Target, the tRNA (adenosine(37)-N6)-threonylcarbamoyltransferase complex ATPase subunit type 1 TsaE from Candidatus Legionella polyplacis: MKKKYFFKILSKRCFQSIIRQLVKVLIPPLILTFSGNIGVGKTTLIRILLKNMGIRDKVVSPTFSIVESYQNSMKNINIYHFDFYRINNICELDNIEIMDYLLQNSVCCIEWPEVIYPFIKKYVDLNFVLSLYEWGRLLSLQCLSKKGEIIMSKLGFYL

Starting nanobody (VHH), numbered sequentially along the chain: QVQLQESGGGLVQAGGSLRLSCATSTHISDNLVIAWFRQAPGKEREFVAVLMIVDSDTDYANSVKNRFTISRDNAKNTVYLQMNSLKPEDTAVYYCAAAGYYVEVPNPKFYSNWGQGTQVTVSS

All structures and effects described here are model predictions, and none has been checked by experiment.

## Variant 1: position 106

The substitution P106→T was made in CDR3 of the starting design, which had no reliable placement on the target. The predicted effect was positive, and this variant became the parent for further changes. T106 rested against target M1. Replacing proline frees the backbone, which may have helped the loop settle.

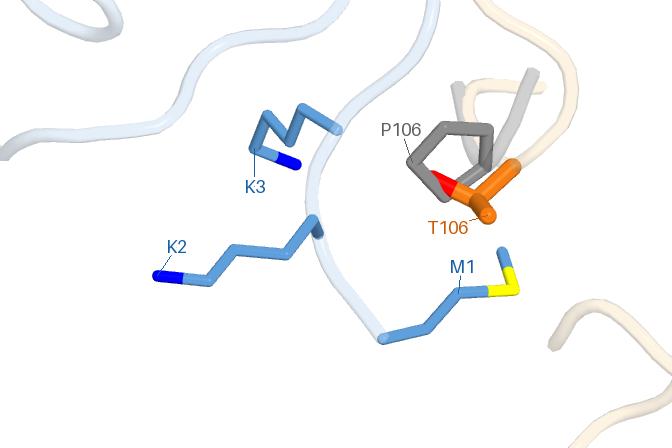
P106→T near target M1, K2 and K3, with the old side chain gray, the new one orange and target residues blue. Each close-up shows one of several predicted models, with close polar atoms joined by dashes; the description keeps to bonds found in a majority of the models.

## Variant 2: positions 54 and 101

V54→L changed a CDR2 residue lying against target Y133 and W135, and Y101→K changed a CDR3 residue whose backbone hydrogen-bonded to that of target K8. The pair ranked lower and was dropped. Its docking was uncertain. Leucine may have crowded the aromatic rings, or lysine may have been repelled by K8.

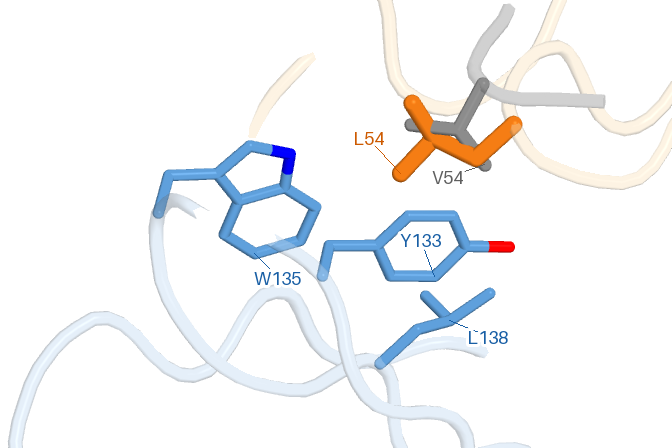
V54→L beside target Y133, W135 and L138.

## Variant 3: position 110

F110→R replaced a CDR3 ring that leaned on target F157. The substitution was predicted to be severely damaging, and the parent stayed. No dependable binding mode remained, probably because a flexible, charged chain substituted poorly for a nonpolar ring.

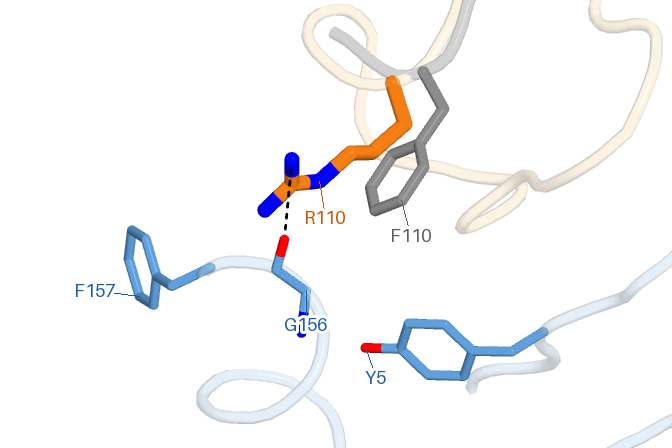
F110→R with target Y5, G156 and F157.

## Variant 4: positions 101 and 105

Y101→L and V105→T altered CDR3, where Y101 paired with the backbone of target K8 and V105 touched target F6. Computed to be favorable, both were carried forward. L101 kept the backbone bond, while T105 stayed against F6 and gained a backbone hydrogen bond with target K4. This suggests fuller pairing with the target's strand, though neither substitution was tested alone.

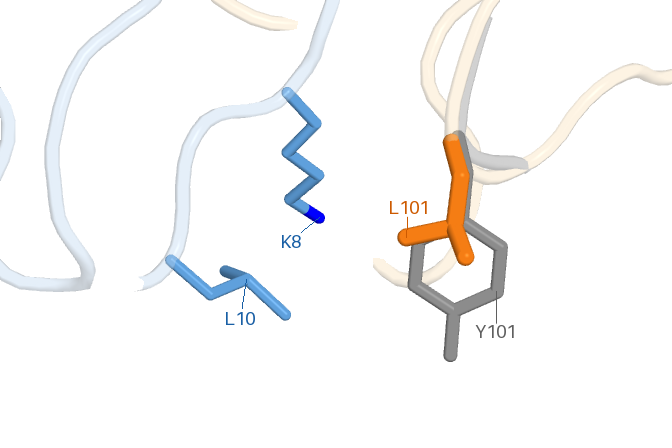
Y101→L next to target K8 and L10.

## Variant 5: positions 32, 55 and 110

This variant combined L32→F, D55→N and F110→R. In the parent, CDR1 residue L32 sat against target F6, CDR2 residue D55 grazed target Y133, and F110 now only brushed target Y5, G156 and L159. It ranked far lower and was discarded. The model could not place it reliably. Arginine at 110 had already done harm alone and may have sufficed here.

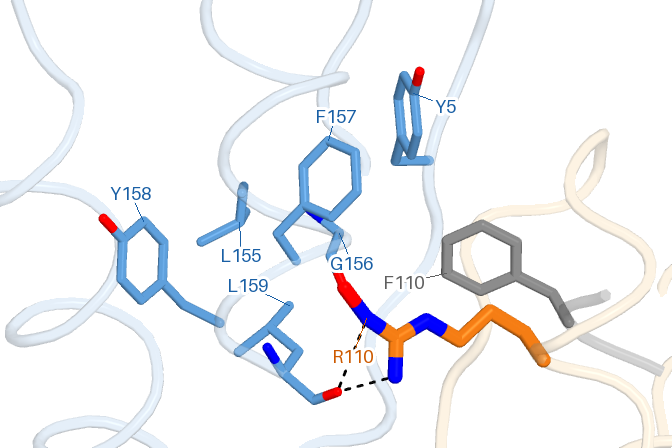
F110→R among target Y5, G156, F157 and L159.

## Variant 6: position 110

F110→L exchanged the ring near target Y5, G156 and L159 for a branched aliphatic group. The predicted effect was negative, so F110 stayed. Leucine made no consistent contact with the target. Hydrophobicity alone seemed insufficient, perhaps because the position needed a ring's reach.

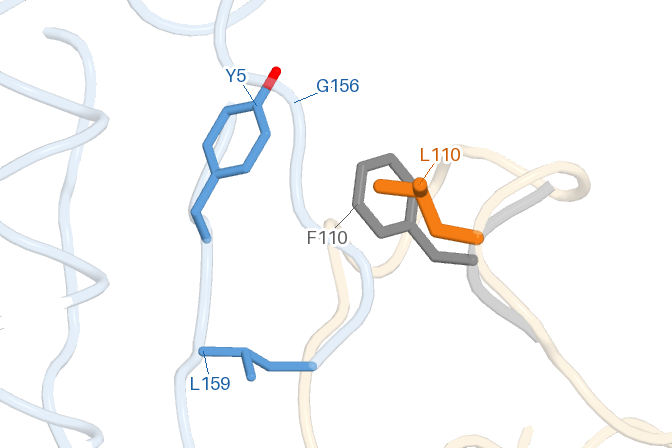
F110→L with target Y5, G156 and L159.

## Variant 7: positions 30, 32 and 110

D30→T and L32→T changed CDR1 residues that grazed target K8 and lay against target F6, respectively, while F110→Y added a hydroxyl near target Y5, G156 and L159. The combination was computed to be strongly unfavorable and was set aside. It had no trustworthy docked position. A shorter, more polar residue at 32 may have covered F6 poorly, but the other changes could have contributed.

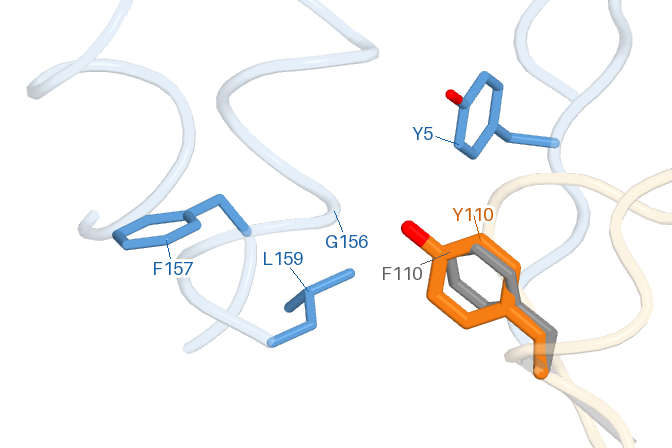
F110→Y near target Y5, G156, F157 and L159, with the variant overlaid on the parent's pose.

## Variant 8: position 32

L32→E put a carboxylate where leucine met target F6. This variant ranked far below the parent, which was retained. Its placement became unreliable, showing that a change at 32 alone could upset the modelled complex. Glutamate probably lost the nonpolar contact and was costly to bury against a ring.

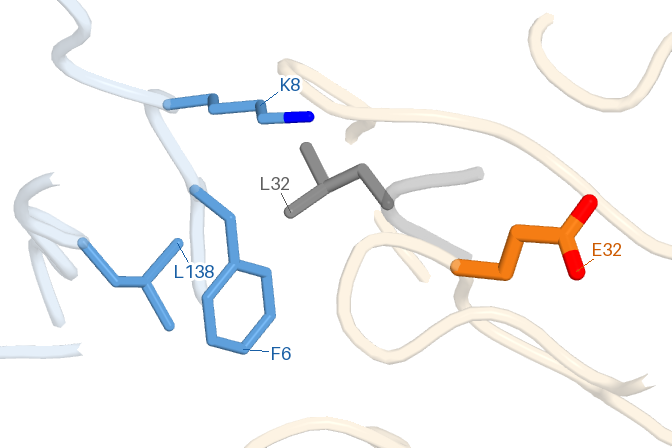
L32→E beside target F6, K8 and L138.

## Variant 9: positions 32, 102 and 103

L32→N accompanied Y102→R and V103→T in CDR3. L32 and V103 both touched target F6, V103 also paired with its backbone, and Y102 lay against target F7 and L159. The set was predicted to be highly damaging and was not kept. No credible pose emerged. All three substitutions raised polarity against a hydrophobic surface, a plausible shared cause.

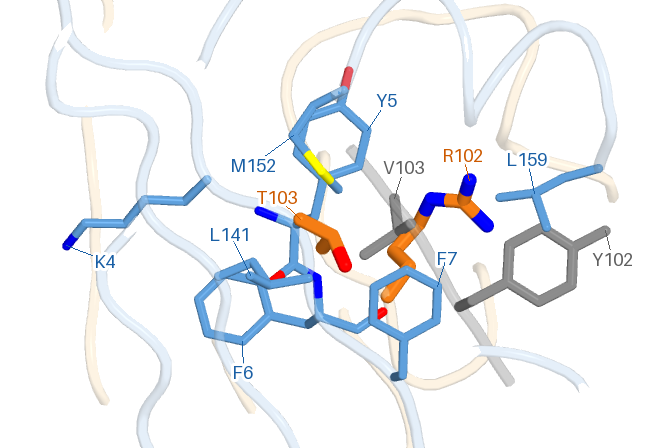
V103→T and Y102→R near target F6, F7 and L159, with the variant superimposed on the parent's pose.

## Variant 10: position 55

D55→N removed the charge from a CDR2 residue grazing target Y133. It was predicted to be advantageous and entered the parent. N55 lightly touched both Y133 and target L138, so a neutral amide may have suited this largely nonpolar edge better. Its earlier appearance in variant 5 illustrates how companion substitutions can mask a gain.

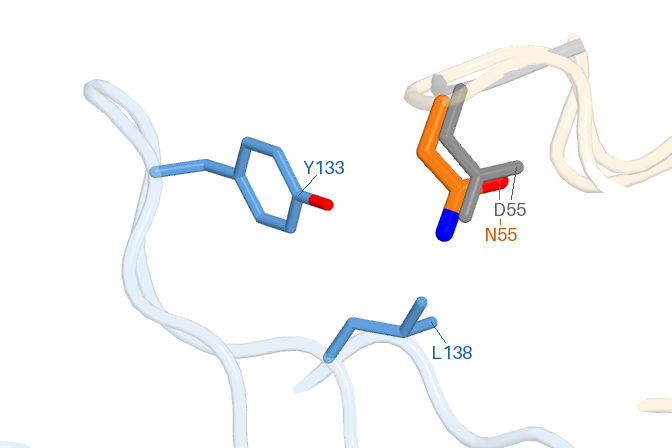
D55→N with target Y133 and L138.

## Variant 11: positions 29 and 103

S29→T enlarged a CDR1 residue at the fringe of target K8, and V103→A trimmed one that met target F6 through both side chain and backbone. The predicted effect was negative, leaving the parent unchanged. T29 still skimmed K8. A103 kept its backbone bond but lost the packing, and binder T105 lost its bond to target K4. Valine may have steadied the strand pairing, although T29 could share responsibility.

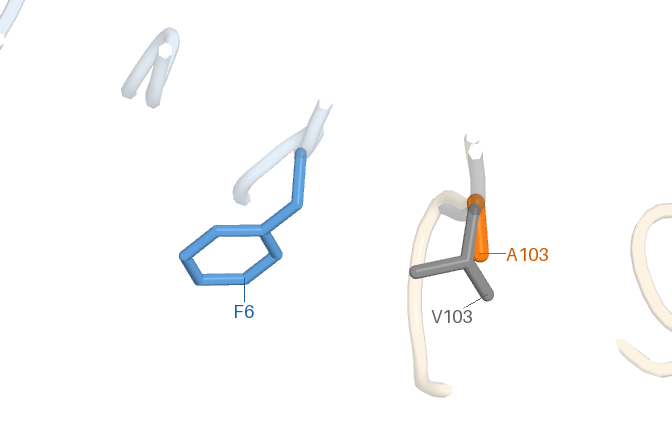
V103→A beside target F6.

## Variant 12: positions 30, 55 and 101

D30→L, N55→D and L101→R came together. D30 brushed target K8, N55 brushed target Y133 and L138, and L101 both paired with K8 and rested against it. The variant ranked lower and was dropped. L30 still grazed K8, D55 lost L138, and R101 kept only the backbone bond. Reversing the previous gain probably cost something, as may placing arginine beside lysine.

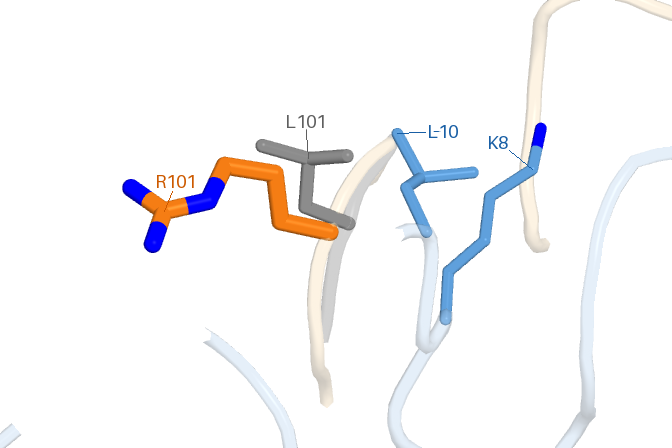
L101→R near target K8 and L10.

## Variant 13: positions 30, 31 and 110

D30→N and N31→L in CDR1 were combined with F110→Y. D30 skimmed target K8, N31 had no persistent contact, and F110 at this stage rested on target G156. The trio was computed to be favorable and became the parent. N30 and L31 each touched K8 lightly, and Y110 grazed target Y5, G156 and L159. Such faint contacts did not explain the gain. Tyrosine was evidently acceptable at 110 in this setting, strengthening the suspicion of L32→T in variant 7.

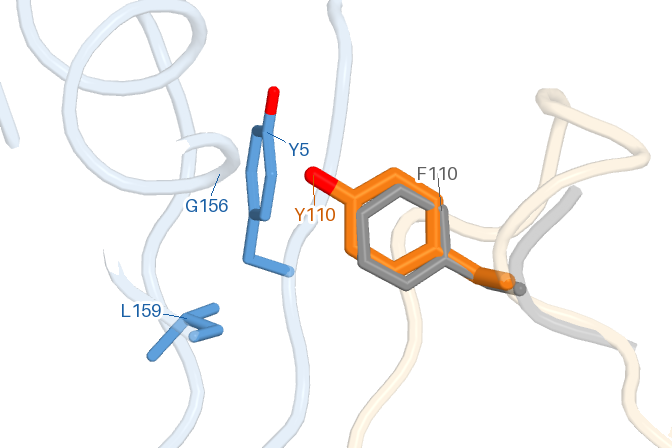
F110→Y with target Y5, G156 and L159.

## Variant 14: positions 32 and 102

L32→N changed the residue against target F6, while Y102→F removed the hydroxyl from the ring against target F7 and L159. The predicted effect was strongly negative, and neither was kept. The complex lost its well-defined arrangement. Given the other results at 32, asparagine was the likelier cause, leaving the role of the Y102 hydroxyl unresolved.

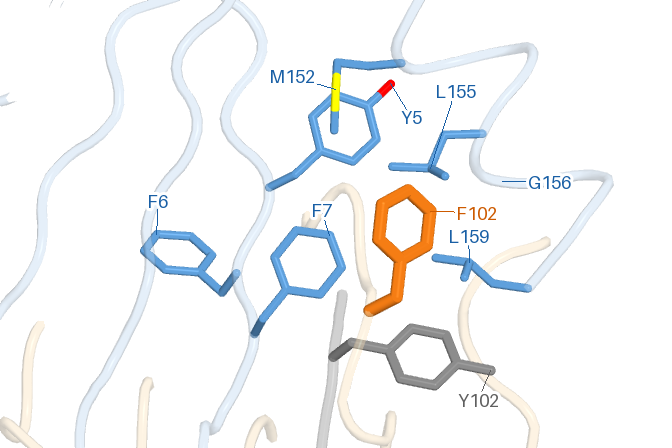
Y102→F among target Y5, F6, F7 and L159.

## Variant 15: position 108

P108→E changed a CDR3 residue with no lasting target contact. It was predicted to be tolerated, ranking about level with the parent, and was not adopted. E108 also stayed clear of the target, which probably explains the indifference. Binder T106 and framework residue F47 lost contact with target M1, apparently at little net cost.

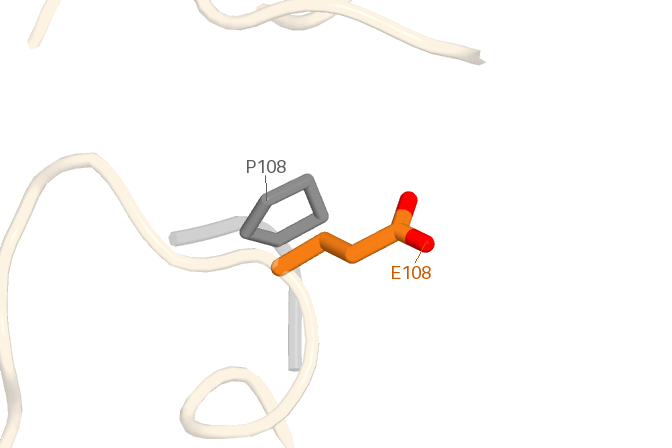
P108→E, with no target residue close enough to be drawn.

## Variant 16: positions 52, 54 and 100

M52→V and V54→A shortened CDR2 residues, the first lying against target F6 and the second against target Y133 and W135. G100→R added a side chain in CDR3 where glycine had grazed target K8. The variant ranked higher, and all three were carried forward. V52 retained F6, A54 retained only Y133, and R100 still just brushed K8. Binder S29 gained a hydrogen bond to K8 involving backbone. Smaller CDR2 residues may have allowed closer seating, but no substitution was isolated.

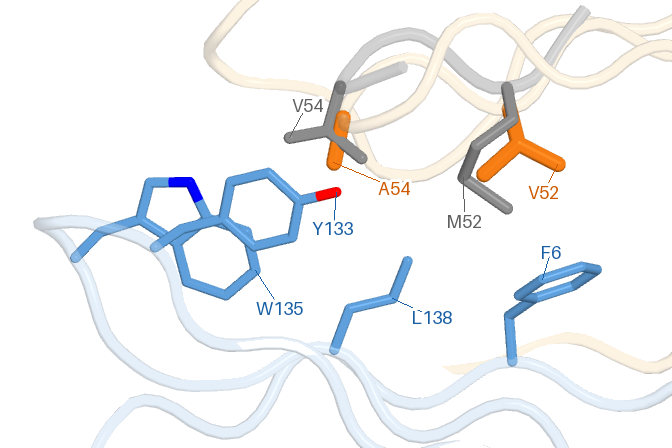
V54→A and M52→V with target F6, Y133, W135 and L138.

## Variant 17: positions 30, 32 and 110

N30→R, L32→P and Y110→R replaced residues that respectively skimmed target K8, lay against target F6, and grazed target Y5, G156 and L159. The combination was computed to be very unfavorable, so the parent stood. Its docking was indeterminate. Proline may have distorted CDR1 and uncovered F6, while arginine at 110 repeated a substitution already damaging alone.

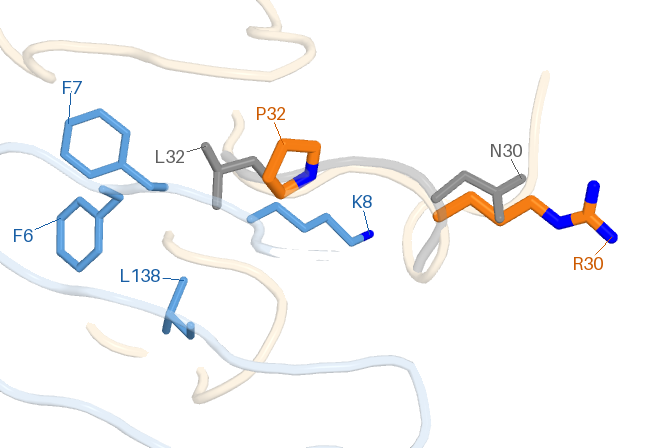
L32→P and N30→R near target F6, F7, K8 and L138, with the variant laid over the parent's pose.

## The resulting design and the target's preferences

Variant 16 was the best overall, ranking far above the start with a confidently predicted interface. It carried D30→N, N31→L, M52→V, V54→A, D55→N, G100→R, Y101→L, V105→T, P106→T and F110→Y.

Its sequence: QVQLQESGGGLVQAGGSLRLSCATSTHISNLLVIAWFRQAPGKEREFVAVLVIANSDTDYANSVKNRFTISRDNAKNTVYLQMNSLKPEDTAVYYCAAARLYVETTNPKYYSNWGQGTQVTVSS

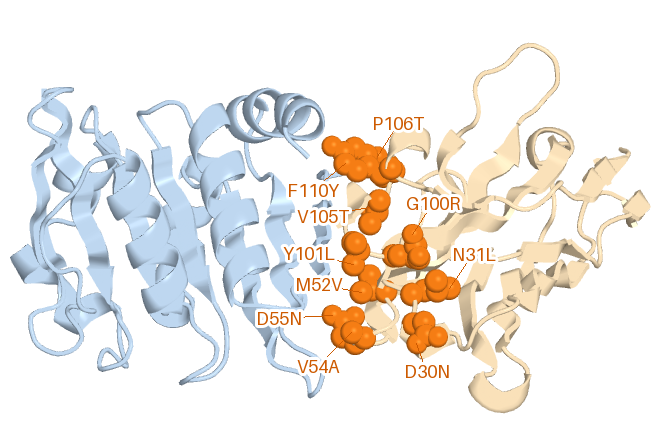
The whole final complex, with the target pale blue, the binder pale orange and side chains that differ from the start as orange spheres.

The predictions favored a CDR3 that paired with the target's N-terminal strand, with binder L101, V103 and T105 hydrogen-bonding backbone to backbone with target K8, F6 and K4. Target F6 was the hydrophobic center, covered by binder L32, V52, V103 and T105. Binder Y102 lay against target F7 and L159, while binder E104 touched target Y5 and formed a salt bridge with target K3. Binder F47, D59 and T106 met target M1.

On the binder, the predictions favored leucine at 32, threonine over proline at 106, neutral asparagine at 55 and an aromatic ring at 110. Evidence from combined substitutions also leaned toward compact nonpolar residues at 52 and 54, leucine at 101, valine at 103 and threonine at 105. The clearest things to avoid were glutamate at 32 and arginine or leucine at 110. Every variant that replaced L32 ranked far lower, and those with a positive charge at 101 ranked lower, though always alongside other changes.